# Mutating a minibinder against phosphoribosyl-AMP cyclohydrolase

The target is phosphoribosyl-AMP cyclohydrolase.

Target sequence: MSLDPKIAARLKRNSDGLVCAVAQQRGTGEVLMVAWMNDEALDLTLSTRKGTYFSRSRQRLWVKGETSGHVQRVHEVRLDCDGDTVLLVVDQEGAACHTGDHTCFDADVLLAAD

Starting binder: SDEIERYIEENYGDAFLRRLIRRYLREVRRFLRSPEGRDERAFRRFLKEIFERMTEILRERGFDDPNELVDMIRDIFWYVYQNN

A model of the two together, with the target as the first chain:
Amino acid sequence: MSLDPKIAARLKRNSDGLVCAVAQQRGTGEVLMVAWMNDEALDLTLSTRKGTYFSRSRQRLWVKGETSGHVQRVHEVRLDCDGDTVLLVVDQEGAACHTGDHTCFDADVLLAAD
Amino acid sequence: SDEIERYIEENYGDAFLRRLIRRYLREVRRFLRSPEGRDERAFRRFLKEIFERMTEILRERGFDDPNELVDMIRDIFWYVYQNN
Repeated sequence: MSLDPKIAARLKRNSDGLVCAVAQQRGTGEVLMVAWMNDEALDLTLSTRKGTYFSRSRQRLWVKGETSGHVQRVHEVRLDCDGDTVLLVVDQEGAACHTGDHTCFDADVLLAAD
Repeated sequence: SDEIERYIEENYGDAFLRRLIRRYLREVRRFLRSPEGRDERAFRRFLKEIFERMTEILRERGFDDPNELVDMIRDIFWYVYQNN
């Protein structure tokens, strides 16, 4: 099944045909990760309720946690007002993004919290 | 095992990336044989150290999505741990 045409028409894809995807932990609001989706990744995320993304380096879809079984259970998906970013509200097992190690935002603090 | 090696071969087309995964998989297997190999907190610390190195290597090599790649590799190594 391809992505619903009404949804597809709303997407503002970059030059590689991708939109940004932000995963947010349900309840806490914590931003877990940022990744990229093509149309197929978004379609599978919507139909399976498992966080599914597109790897630019591998040129393949990947389901987060598929191998370990620690998938993101997708509660809700929203599109931003410009259509270039989707928000996934998920239940992810374990701690914050990557189970308490690093998030996408831990490595380089440009302005520390006051 | 043959299962993980086949998975890597089938799912990672880039030769450098496959070699990197296999290199660190050997380190994971050595850790699992050590006195600390059944201690989950120790394993998390070990993984944090190797993933910092892997992220740096992937970034220096110019991969577009080093953090996502490391997350995929982390998933593999957790599978290996779970089945140890």

All structures and binding effects described here are computed, and none comes from a measurement.

## Tyr7 to Gln and Lys48 to Thr

Binder Tyr7, in helix 1, hydrogen-bonds to target Thr67, while Lys48, in helix 3, grazes target Asp101. Following both mutations, the complex shows impaired predicted binding. Gln7 only brushes Thr67 and Thr48 makes no lasting contact, so the lost hydrogen bond is a plausible cause.

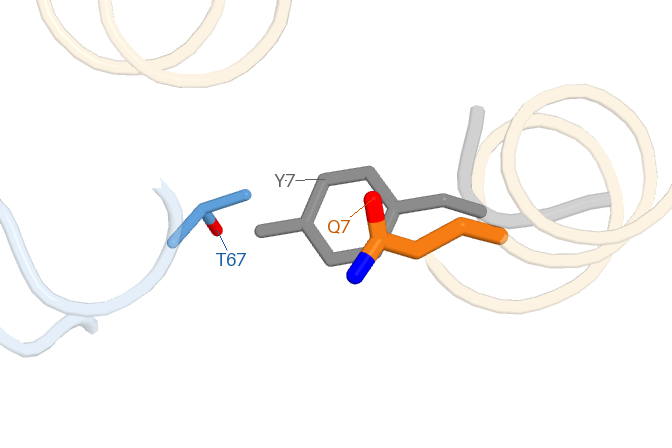
Tyr7 to Gln beside target Thr67, with the old side chain gray, the new one orange and the target blue. In every panel, a dashed line is a polar contact in that particular model; the discussion ignores those that don't recur across predictions.

## Glu52 to Pro and Glu68 to Gln

Binder Glu52, in helix 3, has no lasting target contact. Glu68, in helix 4, forms a salt bridge with target Arg56 and rests on target Trp62. When both mutations enter the parent, modelled binding is essentially unchanged, and the parent stays. Gln68 keeps the Trp62 contact and hydrogen-bonds to the backbone of target Val34, perhaps offsetting the lost salt bridge.

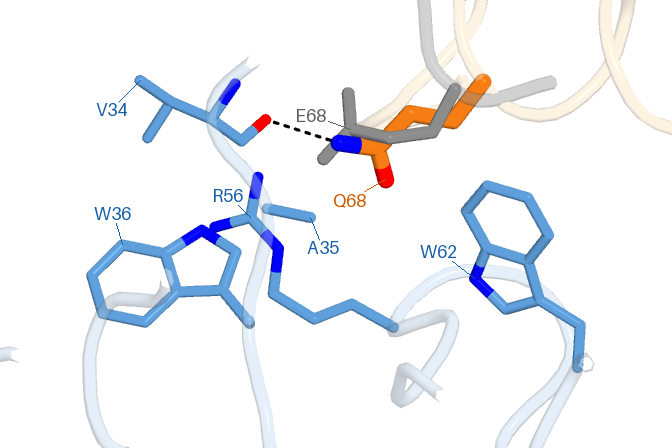
Glu68 to Gln among target Val34, Trp36, Arg56 and Trp62.

## Glu52 to Ser and Leu69 to Tyr

Binder Leu69, in helix 4, lies against target Ser57 and Arg58, whereas Glu52 has no regular partner. In this mutant, predicted recognition of the target is far poorer. No reliable bound arrangement emerges. Tyrosine may be too bulky for the space leucine fills.

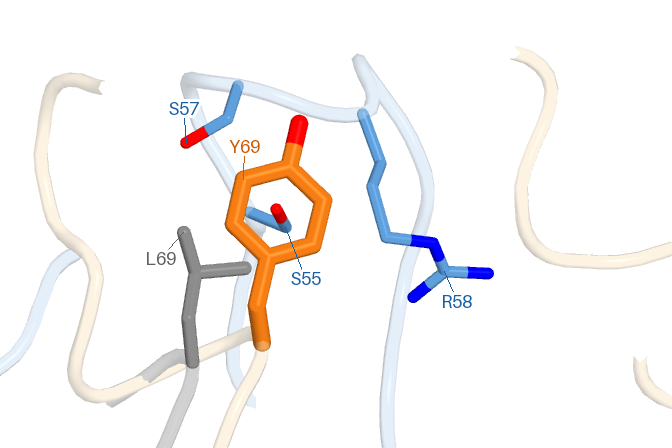
Leu69 to Tyr near target Ser55, Ser57 and Arg58.

## Asp64 to Ser and Asp71 to Asn

The backbone of binder loop residue Asp64 hydrogen-bonds to target Arg56 and Ser57, and Asp71, in helix 4, pairs with target Lys64. With these mutations, the binder's predicted hold loosens greatly. Its placement becomes uncertain. Because serine retains the backbone groups, losing the charge at position 71 seems the likelier cause.

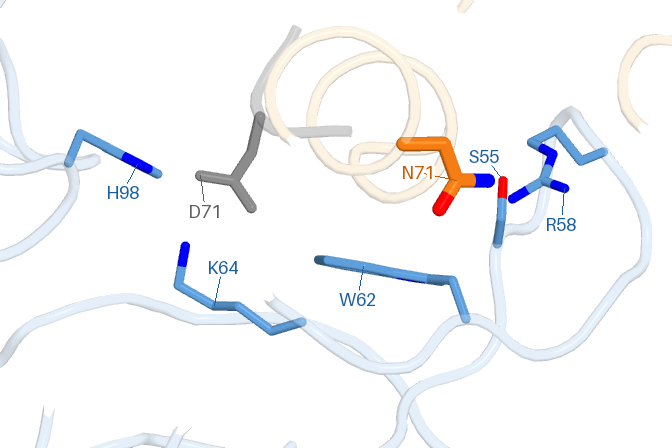
Asp71 to Asn, overlaid on the parent's pose, near target Trp62, Lys64 and His98.

## Asp71 to Thr and Asp75 to Asn

Binder Asp71 forms the salt bridge to target Lys64. One turn along, Asp75 hydrogen-bonds to the backbone of target Glu66, Thr67 and Ser68, and to the Ser68 side chain. Following these mutations, computed binding is severely impaired. The binder finds no dependable position. A carboxylate suits the backbone NH groups exposed at the start of a helix, and neutral asparagine probably serves less well, though either mutation could be responsible.

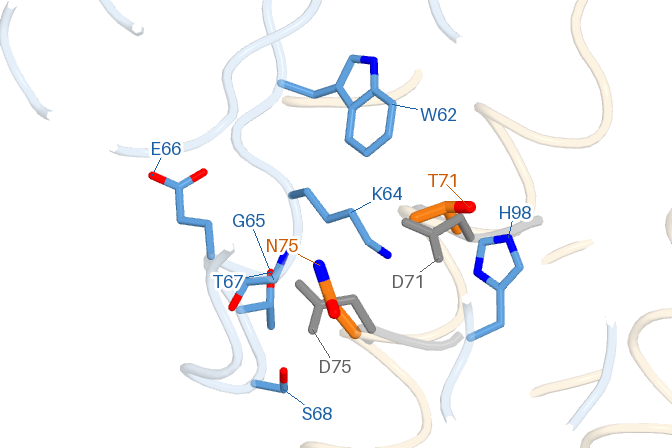
Asp71 to Thr and Asp75 to Asn, overlaid on the parent's pose, beside target Lys64 through Ser68.

## Asp65 to Asn and Gln82 to Met

Binder loop residue Asp65 hydrogen-bonds to target Ser55, Ser57 and the backbone of Arg56 and Ser57. Gln82, in helix 4, bonds to the backbone of target Ser68. When both are replaced, predicted binding is greatly weakened. The model settles on no trustworthy complex. Asparagine swaps an acceptor for a donor and methionine lacks glutamine's amide, so both sites may suffer.

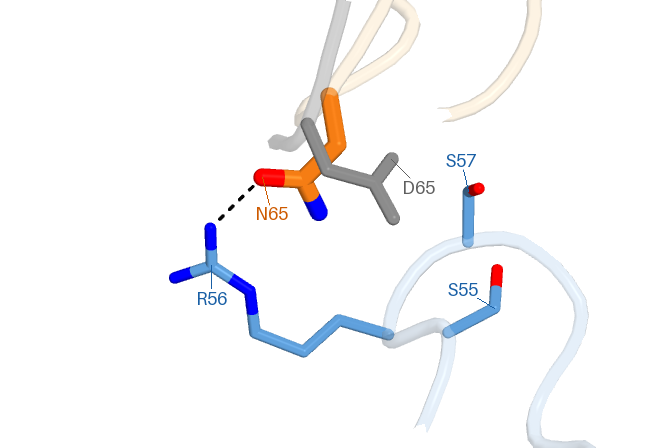
Asp65 to Asn beside target Ser55, Arg56 and Ser57.

## Glu68 to Phe and Asp75 to Trp

Binder Glu68 touches target Arg56 and Trp62, and Asp75 caps the target's short helix at Glu66 to Ser68. In this mutant, modelled recognition is much poorer. No convincing binding mode remains, plausibly because large aromatic rings cannot reproduce either carboxylate's polar contacts.

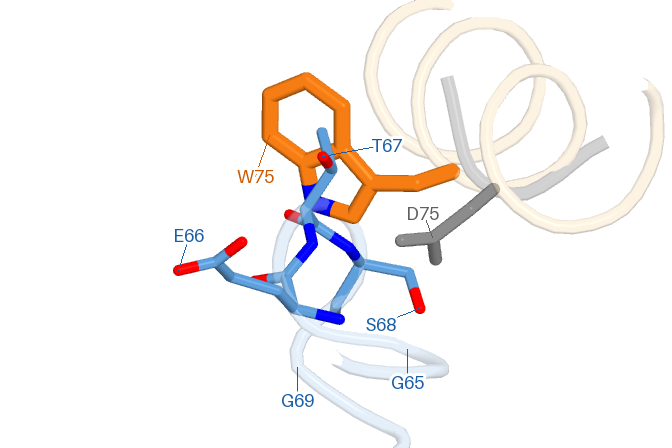
Asp75 to Trp, overlaid on the parent's pose, against target Gly65 through Gly69.

## Arg44 to Trp and Leu69 to Met

Binder Arg44, in helix 3, has no stable target partner, while Leu69 meets target Ser57 and Arg58. With these mutations, the predicted hold loosens. Met69 keeps leucine's partners, Trp44 reaches target Thr99, and binder Trp78 gains contacts with target Ser68 and His70. These contacts do not explain the decline.

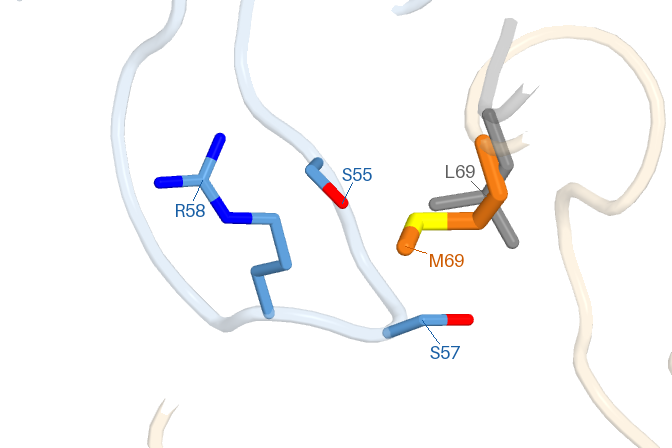
Leu69 to Met near target Ser55, Ser57 and Arg58.

## Arg44 to Gln and Asp75 to Ala

Binder Arg44 makes no persistent contact, whereas Asp75 bonds to target Glu66 through Ser68. Following these mutations, the complex shows sharply impaired predicted binding. The binder cannot be placed reliably. Alanine has no side-chain oxygens, so removing the helix cap is the likely explanation.

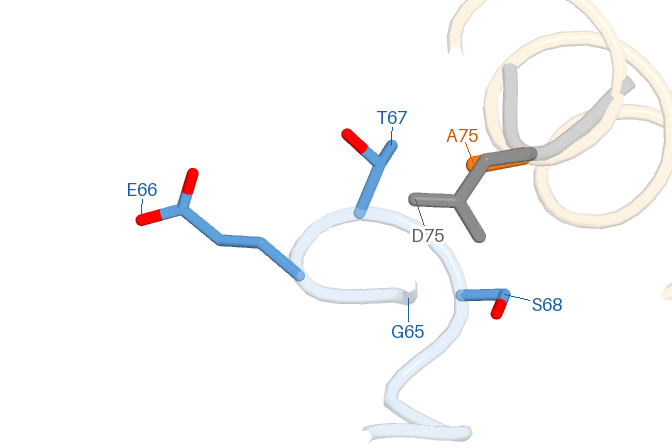
Asp75 to Ala, overlaid on the parent's pose, beside target Gly65 through Ser68.

## Glu10 to Asp and Leu69 to His

Binder Glu10, in helix 1, skims target Arg60, and Leu69 sits against target Ser57 and Arg58. When both mutations are introduced, computed binding is much weaker. The bound geometry is unresolved. Like tyrosine, histidine may be too rigid and polar to replace leucine here.

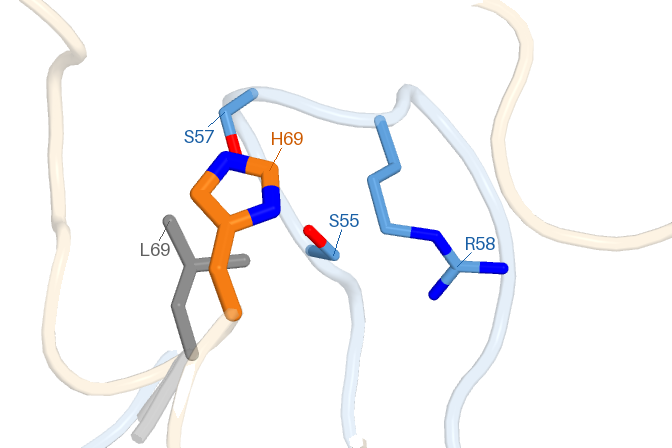
Leu69 to His near target Ser55, Ser57 and Arg58.

## Asp65 to His and Asp71 to Glu

Binder Asp65 bonds to target Ser55 through Ser57, and Asp71 pairs with target Lys64. In this mutant, predicted recognition is far poorer. Glu71 preserves the salt bridge, but His65 merely leans on target Arg56 and Ser57. The vanished hydrogen bonds at position 65 probably matter most.

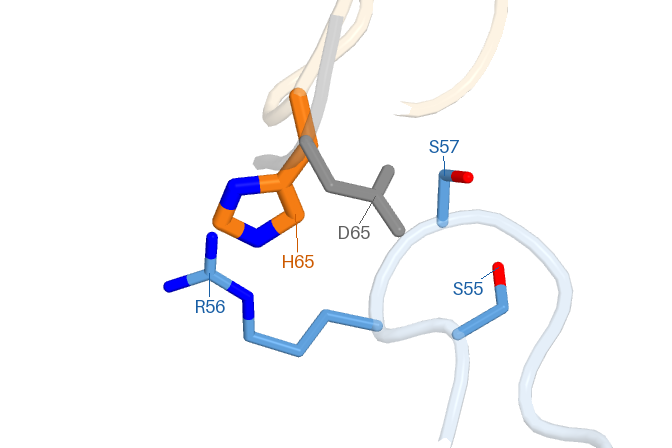
Asp65 to His beside target Ser55, Arg56 and Ser57.

## Gly13 to Asp and Phe51 to Ser

Neither binder Gly13, in the loop after helix 1, nor Phe51, in helix 3, consistently touches the target. With these mutations, the predicted hold tightens, and this mutant becomes the parent. Asp13 forms a salt bridge with target Arg60 and Ser51 grazes target His98, while binder Glu68 loses its bridge to target Arg56. An added acid plausibly suits this arginine-rich stretch, although neither mutation is tested alone.

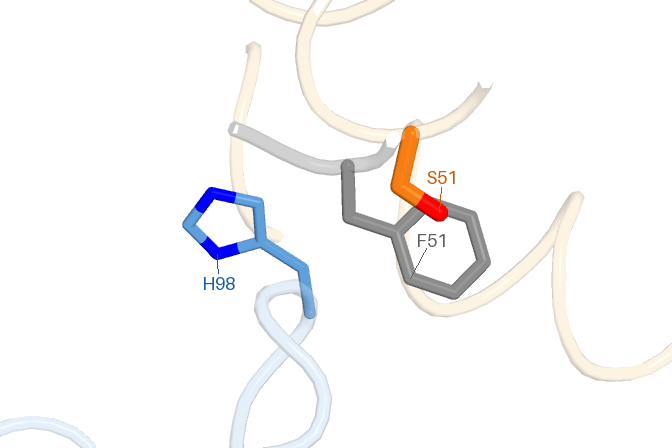
Phe51 to Ser near target His98.

## Tyr12 to Trp and Ile50 to Leu

Binder loop residue Tyr12 lies against target Arg58, and Ile50, in helix 3, has no lasting contact. Following these mutations, modelled binding is about the same, so neither is kept. Trp12 also rests on Arg58, suggesting that either aromatic ring can cover the arginine.

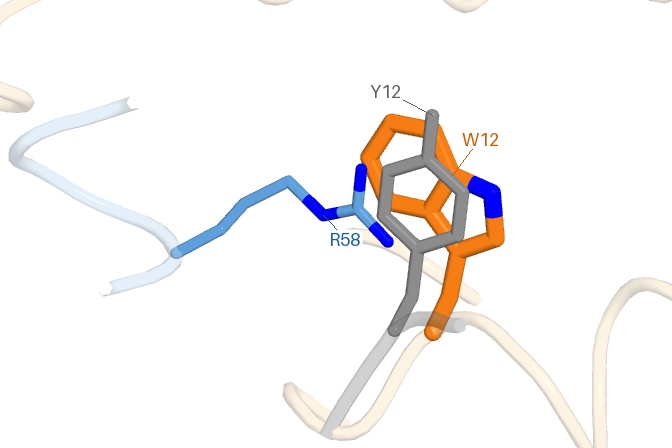
Tyr12 to Trp beside target Arg58.

## Tyr12 to Trp and Trp78 to Ile

Binder Tyr12 contacts target Arg58, and Trp78, in helix 4, rests on target His70 in the current parent. When both mutations are introduced, predicted binding improves, and both are carried forward. Trp12 stays on Arg58 and Ile78 settles against target Ser68, although binder Tyr7 and Glu10 lose hydrogen bonds. Since the previous mutant gains nothing with Trp12, the smaller Ile78 may supply the benefit, but it is not tested alone.

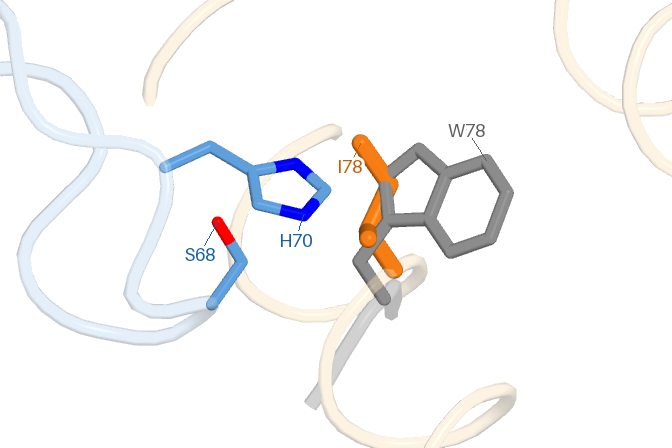
Trp78 to Ile near target Ser68 and His70.

## Asp75 to Leu and Gln82 to Ser

Binder Asp75 caps the target's short helix, and Gln82 bonds to the backbone of target Ser68. In this mutant, computed recognition is far poorer. No credible docking is found. Leucine resembles aspartate in shape but is nonpolar, suggesting that filling the space is not enough.

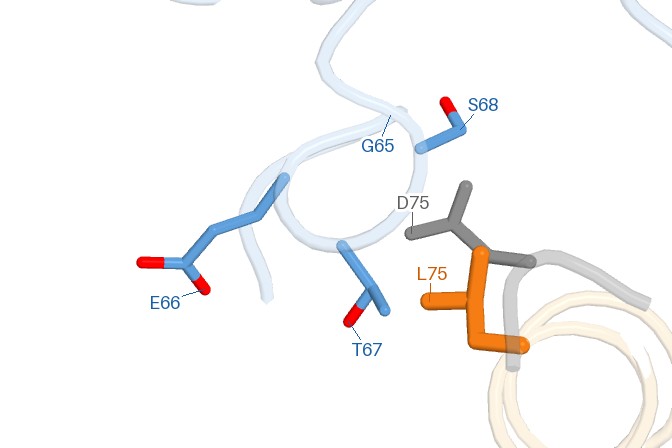
Asp75 to Leu beside target Gly65 through Ser68.

## Asn67 to His and Arg74 to Trp

Binder Asn67 and Arg74, both in helix 4, hydrogen-bond to target His98, the arginine to its backbone. With these mutations, the predicted hold loosens. Both new rings touch His98 without hydrogen-bonding, and binder Thr55 and Asp71 no longer lie against it. Extra bulk seems a poor exchange for those polar contacts.

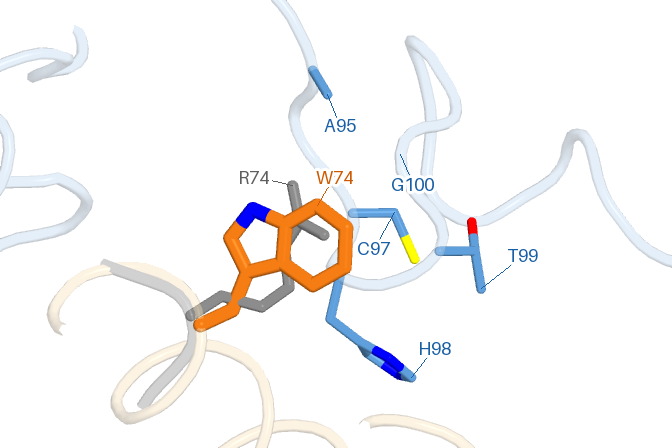
Arg74 to Trp near target Cys97, His98 and Thr99.

## Asp65 to Glu and Met72 to Gln

Binder Asp65 bonds to target Ser55 through Ser57, while Met72, in helix 4, nestles against target Arg58 and Trp62. Following these mutations, the complex shows impaired predicted binding. Glu65 trades the hydrogen-bond network for a salt bridge to target Arg56, and Gln72 bonds to Arg58 while still touching Trp62. Glutamate may be too long for the network, and glutamine may cover the ring less well.

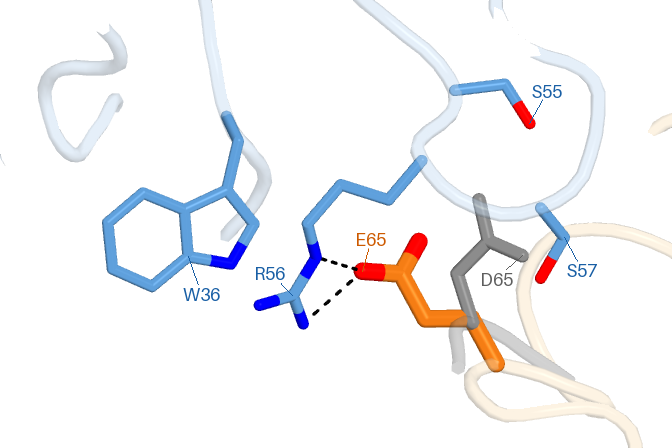
Asp65 to Glu among target Trp36, Ser55, Arg56 and Ser57.

## The final design

The best design carries Tyr12 to Trp, Gly13 to Asp, Phe51 to Ser and Trp78 to Ile. It is predicted to bind far better than the starting binder, with a confidently modelled interface.

Final binder: SDEIERYIEENWDDAFLRRLIRRYLREVRRFLRSPEGRDERAFRRFLKEISERMTEILRERGFDDPNELVDMIRDIFIYVYQNN

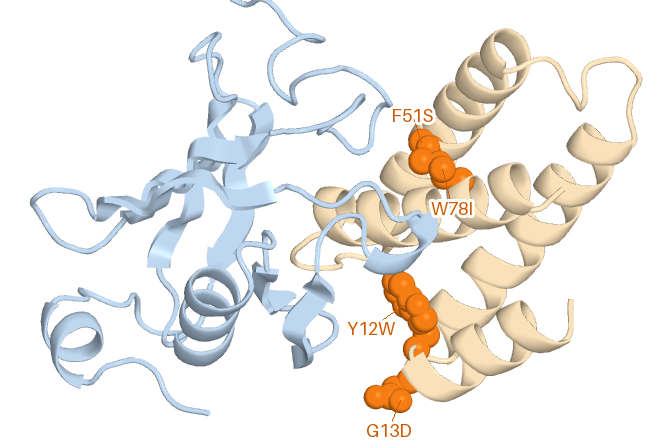
The final complex, with the target pale blue, the binder pale orange and the mutated side chains as orange spheres.

## What this target wants from a binder

The predictions favor two short acidic anchors on the binder: Asp65 against target Ser55 to Ser57, and Asp75 against target Glu66 to Ser68. Between them, they favor an aliphatic Leu69, a nonpolar Met72 against target Arg58 and Trp62, and Asp71 facing target Lys64. Binder Asn67 and Arg74 supply hydrogen bonds to target His98.

Around this core, the favored binder has an aromatic residue at 12 on target Arg58, an acid at 13 facing target Arg60, a small serine at 51 and isoleucine at 78 beside target Ser68.

Because the mutations come in pairs, each single-position preference is an inference. Together, the predictions argue against neutralizing or enlarging the anchoring aspartates, placing rings at binder position 69, and trading the hydrogen bonds to target His98 for aromatic bulk.